User: How does this nanobody sit on its target, the CXXX repeat peptide modification system protein from Pelotomaculum?

Target: MNNKKTNKKIGEVTNEEKKEITKLHGRKTALIELLKILNSTVPSQEEQDYLYSKATNELEKVELSLRKWWERIIQKYGLQNMEDRRLKIEFNTNRIYLVSND

Starting nanobody: EVQLLESGGGLVQPGGSLRLSCAASGRTFGSYVMGWFRQAPGKGREFVATIFRAGSLTYYGDSVKGRFTISRDNSKNTAYLQMNSLRAEDTAVYYCAARRDDDFEYGRGGGFDYWGQGTQVTVSS

This is the structural model for those sequences.
Amino acid sequence: MNNKKTNKKIGEVTNEEKKEITKLHGRKTALIELLKILNSTVPSQEEQDYLYSKATNELEKVELSLRKWWERIIQKYGLQNMEDRRLKIEFNTNRIYLVSND
Amino acid sequence: EVQLLESGGGLVQPGGSLRLSCAASGRTFGSYVMGWFRQAPGKGREFVATIFRAGSLTYYGDSVKGRFTISRDNSKNTAYLQMNSLRAEDTAVYYCAARRDDDFEYGRGGGFDYWGQGTQVTVSS
Repeated sequence: MNNKKTNKKIGEVTNEEKKEITKLHGRKTALIELLKILNSTVPSQEEQDYLYSKATNELEKVELSLRKWWERIIQKYGLQNMEDRRLKIEFNTNRIYLVSND
Repeated sequence: EVQLLESGGGLVQPGGSLRLSCAASGRTFGSYVMGWFRQAPGKGREFVATIFRAGSLTYYGDSVKGRFTISRDNSKNTAYLQMNSLRAEDTAVYYCAARRDDDFEYGRGGGFDYWGQGTQVTVSS
């Protein structure tokens, strides 16, 4: 097991930015749970197919919104050249830090 | 937690195509962000592509954009890299990688925790 505790603070999300990504995360989580239960809770095959298609389309939109949220953060802190790096938000402090492995 | 094994490498002529496969064993393949990296002789490891768990969100390195396509089949626990219009510069060992999908983390080409052994791709006339 690898202990990855090396951190370099590189920014701090605002409370509004935190609210945005938390809302997107909540939507993504709800859609994933919906997809898990669709075939057991909806009796008609036509209704299942419609809801499955709608839910997967919404999930794709939420994942794109999560990507755009991060791209805005990357631009805000000038991090466009960190393609081989991993960034993380620490919820308790709103800090963005760089996760280093090795 | 997850073990990755690449296959599909080989010798191919310039302009040709090759499809790499990355078979995953262990739990919950569908929970991982999957990626492909490559390392040419004498060079550092280069990011090639990333695909998120739903399969619709992808990222590509600039040197392969438009020529390579990453995909996944969660029912077969496999990720793929379709490589078209291959060039001599694509010669490298190609590695499959995985990390957990966490919305509060970002890493187009970094932060991968699990790695395969690699498969050789050689583009030569």

Expert: CDR3 dominates. With each chain numbered sequentially, binder F104 rests against target I21, H25 and F91, and binder Y106 against target W70, I74 and L87. Nearby binder acids pair with target K28 and R86, while CDR2 lies along the target helix bearing E60, E63 and R67. All structures and effects on binding here are computed, not measured.

User: What does E105→L/G109→R/G110→R/G111→D do?

Expert: It ranks about level, so the starting design remains the baseline. Leucine keeps contact with target K88 but loses the salt bridge to R86, and the backbone bonds from 109 and 110 to target E83 disappear. A new bridge between binder D102 and target K88 may compensate.

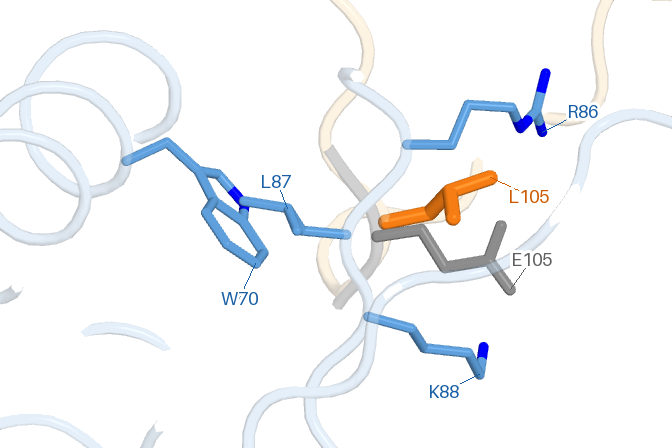
E105→L, old side chain gray and new orange, with target W70, R86, L87 and K88 in blue. Throughout, dashed lines are the polar contacts of just the one model drawn; the text goes by what most predictions agree on, which may be fewer bonds.

User: And Y32→A/S56→K/R108→G/G111→R?

Expert: The predicted effect is positive, and this becomes the baseline. K56 forms a salt bridge with target E60. Position 108 gives up its bridge to target E71 but escapes the like charge of R67, and its backbone bonds to target E83 and R85, perhaps helped by glycine's flexibility. R111 adds contact with target D102, while position 32 stays outside the interface. No substitution can be credited alone.

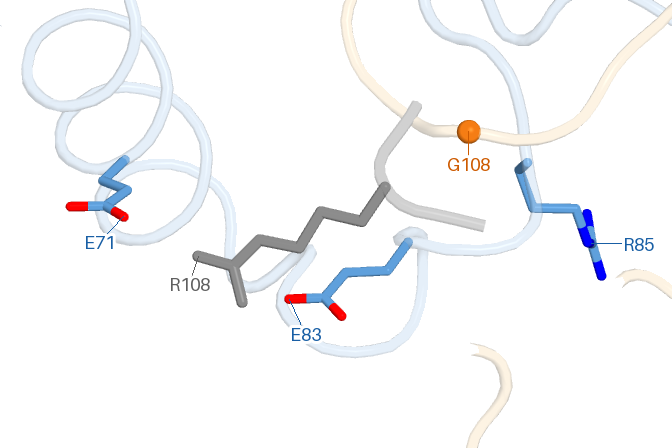
R108→G with target E71, E83 and R85.

User: What about Y59→T/R99→W/D103→N/R111→K?

Expert: It ranks far worse, with no reliable placement on the target. In the baseline, D103 pairs with target K28 and Y59 touches target E83. Asparagine lacks the charge and threonine the reach, but the cause remains unresolved.

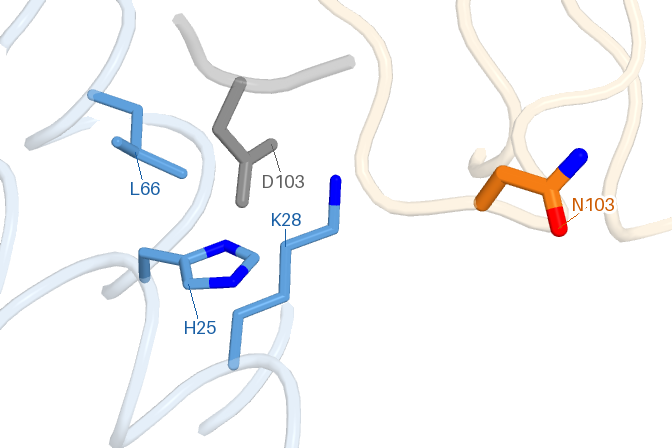
D103→N, overlaid on the baseline pose, with target H25, K28 and L66.

User: How does D103→L/G110→L fare?

Expert: It comes out far behind in the prediction, and its pose is uncertain. Leucine cannot reproduce the polar bonds from aspartate's side chain to target H25 and K28, and bulk at 110 may hinder the loop's turn.

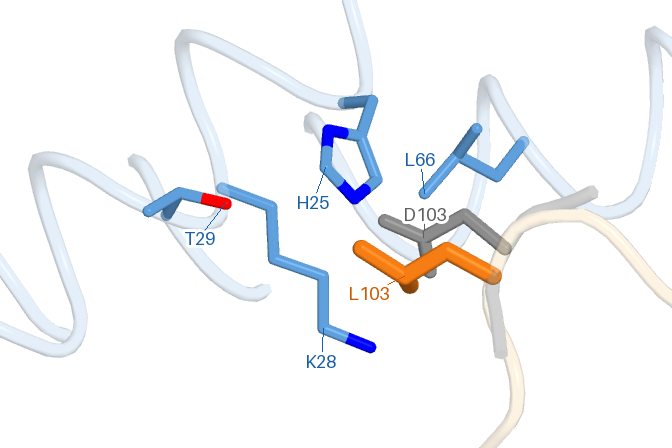
D103→L beside target H25, K28, T29 and L66.

User: And A54→N/K56→Y/Y59→K/D103→Q?

Expert: The predicted effect is strongly negative, leaving no trustworthy pose. The substitutions remove the charges that pair with target E60 and K28, though altered shape could matter as much.

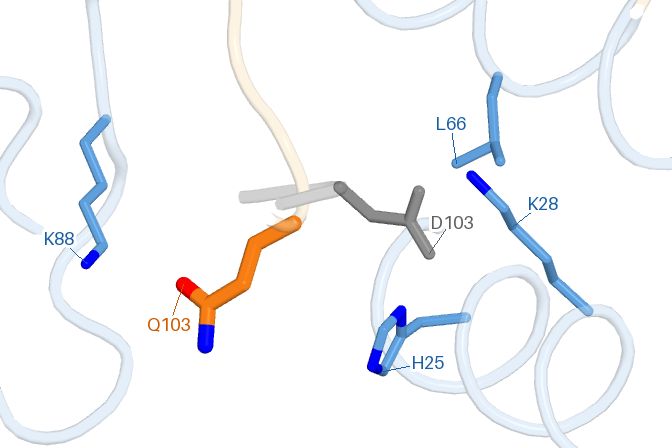
D103→Q with target H25, K28, L66 and K88.

User: What happens with R53→Y/L57→W/R99→D/G109→A?

Expert: This design ranks worse. Y53 hydrogen-bonds to target K28 and E63, and W57 lies against target E60 and L64. However, the nanobody shifts, and binder F47, Y59, K65 and position 109 lose their contacts with the target's E83–R85 loop. The aromatic gains apparently do not repay that loss.

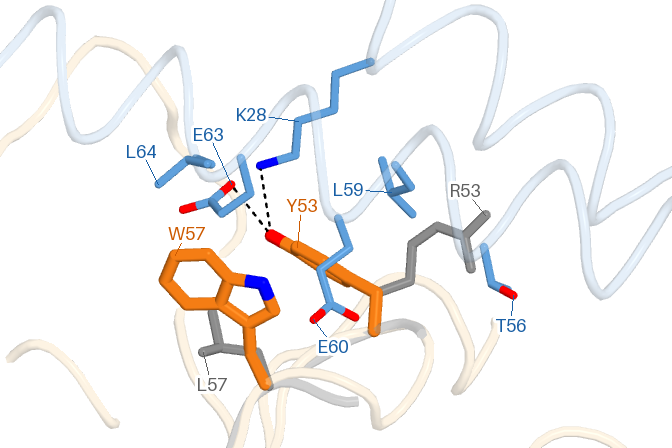
R53→Y/L57→W with target K28, L59, E60, E63 and L64, the old binder overlaid on the new pose.

User: What about F104→Y/G108→Q?

Expert: It comes out behind in the prediction. Y104 keeps the phenylalanine's contacts, whereas Q108 loses the backbone bonds to target E83 and R85, and binder F47, Y59 and K65 let go of that loop. This points toward position 108, without clearing the added hydroxyl.

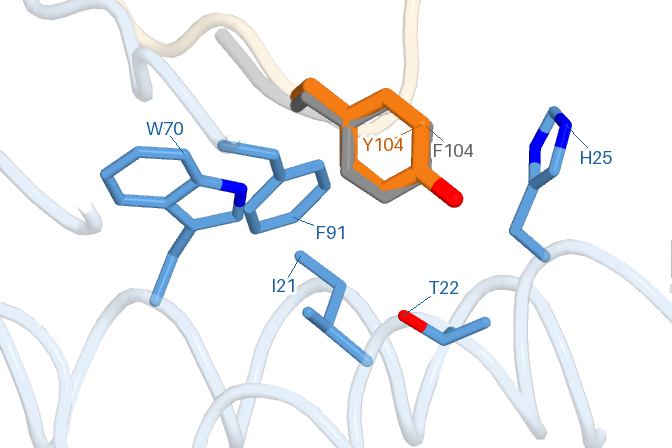
F104→Y among target I21, H25, W70 and F91.

User: And A54→G/L57→Y/E105→K/G107→E?

Expert: It ranks far worse and cannot be placed with confidence. Lysine puts a positive charge where E105 pairs with target R86, and E107 could crowd or repel target E83.

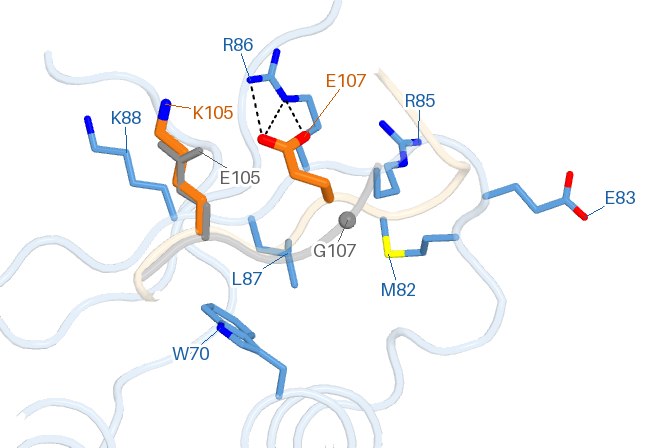
E105→K/G107→E near target E83, R85, R86 and K88.

User: How does F104→L/E105→G/G108→E/G109→S do?

Expert: The predicted effect is strongly negative. Without a dependable pose, several explanations remain: the aromatic ring against target F91 goes, as do the charge facing target R86 and the glycines bonded to target R85.

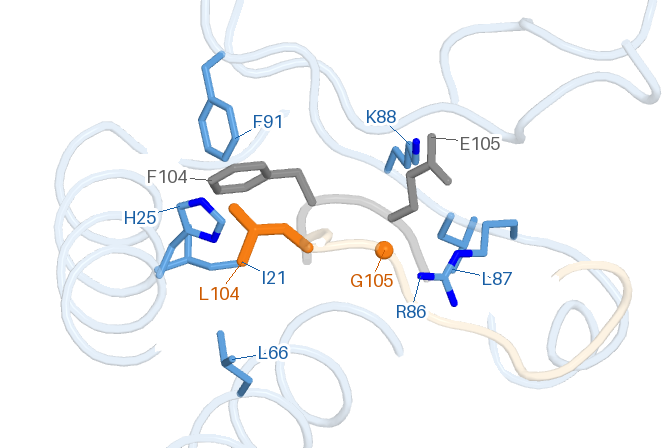
F104→L/E105→G with target I21, H25, R86 and F91.

User: What of K56→N/Y59→F/F104→M/G109→L?

Expert: This one falls far behind in the prediction, with no settled arrangement. Methionine is hydrophobic but may fit target I21, H25 and F91 less well than a flat ring. Asparagine also cannot keep the salt bridge to target E60.

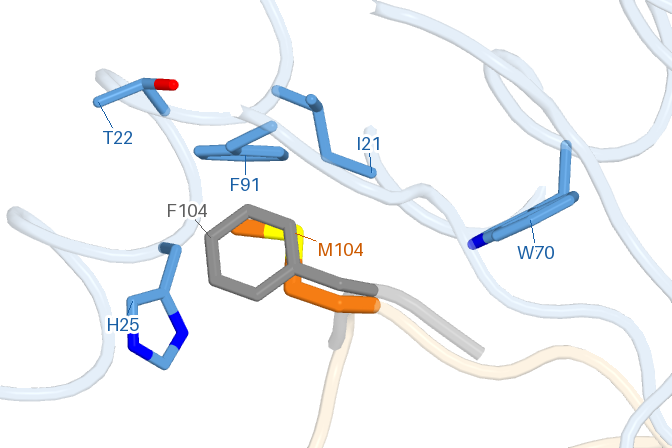
F104→M among target I21, H25, W70 and F91.

User: And R99→S/G108→E?

Expert: It ranks worse. E108 gains a salt bridge to target R67 but loses the backbone bonds to target E83 and R85, while position 99 loses contact with target R86. As with glutamine, a side chain at 108 seems to cost the close backbone fit.

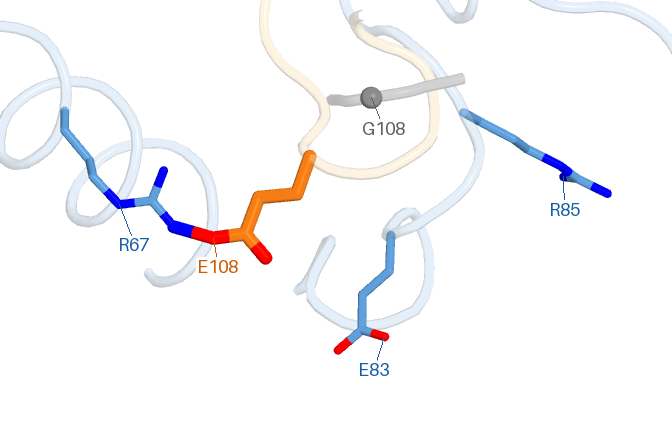
G108→E with target R67, E83 and R85.

User: What does Y106→D/G109→M do?

Expert: Its predicted effect is strongly negative, and no credible pose emerges. Baseline Y106 nestles among target W70, I74, M82 and L87, a hydrophobic patch likely to suit a small charged residue poorly. Losing G109 may contribute.

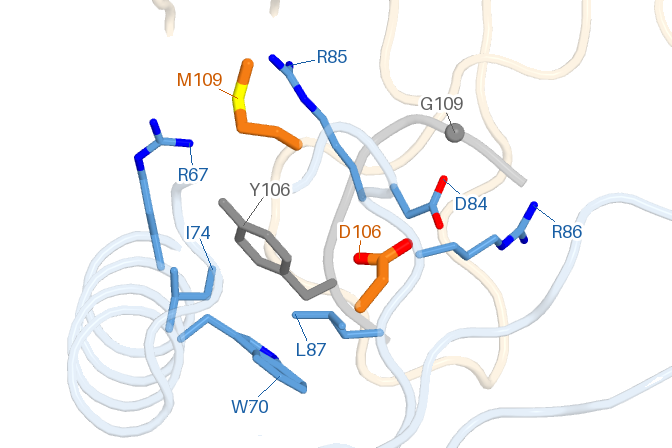
Y106→D/G109→M with target W70, I74, R85 and L87.

User: And Y106→R/G107→L?

Expert: It ranks far worse, again without a reliable pose. Arginine offers length but brings charge to the same hydrophobic patch, while leucine may crowd target M82, E83 and R85, which G107 only grazes.

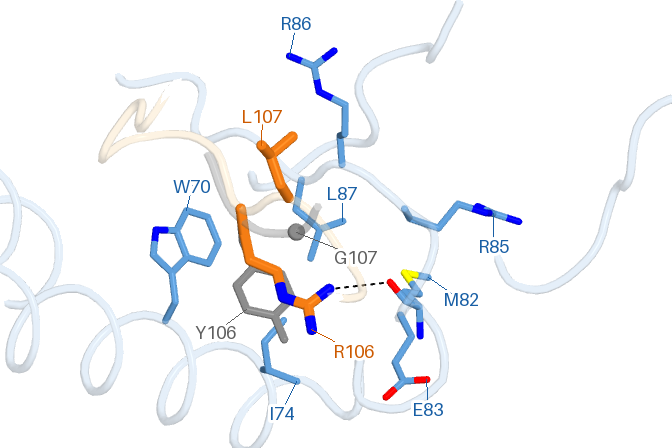
Y106→R/G107→L with target W70, I74, M82, E83 and R85.

User: How about D101→T/G107→S/G110→I/R111→Y?

Expert: The design comes out far behind in the prediction, its placement unclear. Threonine removes a charge paired with target K28, and replacing two glycines may restrict the shape of CDR3.

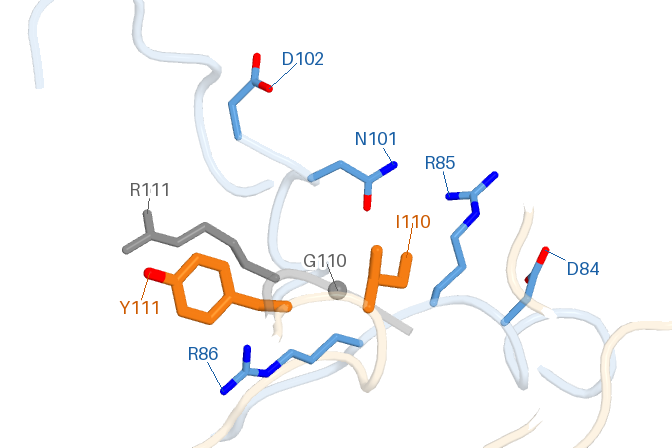
G110→I/R111→Y, overlaid on the baseline pose, with target R85, R86, N101 and D102.

User: What happens with L57→T/D103→G?

Expert: It ranks better and becomes the baseline. Position 57 trades contact with target R67 for a backbone hydrogen bond to E63. Binder R53 gains one too, and A54 settles against target L59 and E60. G103 only brushes target H25 and K28, so the aspartate's salt bridge is dispensable here, and its loss alone seems unlikely to explain the earlier results with asparagine, leucine and glutamine. Glycine may relax the loop, or T57 may outweigh its cost.

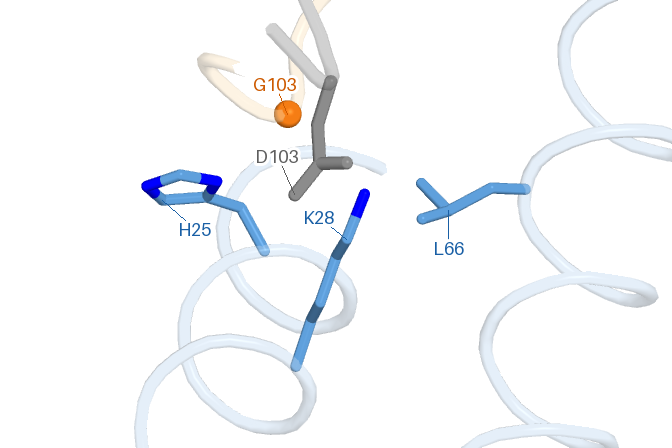
D103→G with target H25, K28 and L66.

User: And F52→R/R99→Q?

Expert: The predicted effect is strongly negative. R52 sits beside target R67, a likely repulsion, and position 99 loses contact with target R86. The nanobody shifts, separating binder F47 from target D84 and breaking R53's backbone bond to target E63.

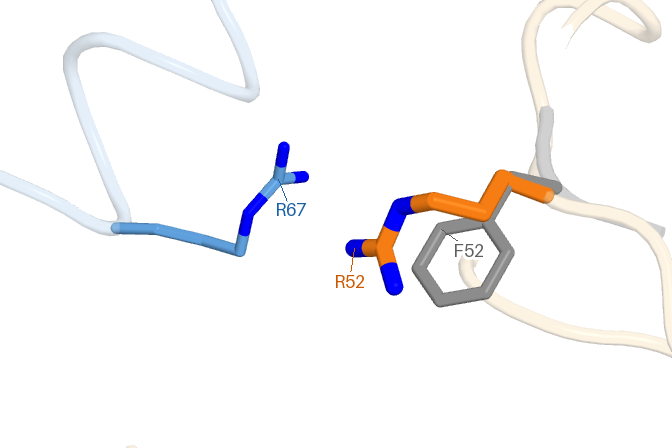
F52→R beside target R67, the old binder overlaid on the new pose.

User: Which design leads overall?

Expert: The one carrying Y32→A/S56→K/L57→T/D103→G/R108→G/G111→R. It ranks far better than the start, with moderate confidence in its predicted interface.

Its sequence: EVQLLESGGGLVQPGGSLRLSCAASGRTFGSAVMGWFRQAPGKGREFVATIFRAGKTTYYGDSVKGRFTISRDNSKNTAYLQMNSLRAEDTAVYYCAARRDDGFEYGGGGRFDYWGQGTQVTVSS

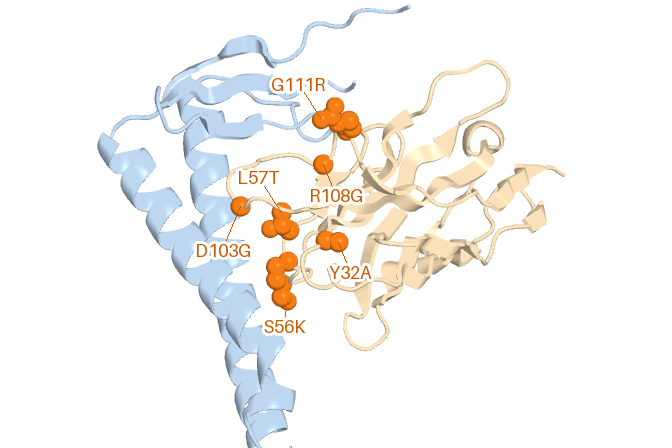
The whole complex, target pale blue and binder pale orange, with side chains that differ from the start as orange spheres.

User: What does this target want from a binder?

Expert: Because substitutions come in groups, preferences at single positions are inferences. The predictions favor aromatic rings at binder 104 and 106, against the target patches around F91 and W70, and glycine at 108, whose backbone meets the target's E83–R85 loop. They favor small residues at 57 and 103 together, with the CDR2 backbone gathered around target E63. Complementary charges surround these contacts: binder K56 and K65 face target E60 and E83, while binder D101, D102 and E105 face target K28, K88 and R86.

The predictions disfavor charge at 106, non-aromatic replacements at 104, positive residues at 52 or 105, and added bulk across 107–110 once that stretch is all glycine. They also weigh against new contacts gained by pulling the binder off the target's E83–R85 loop.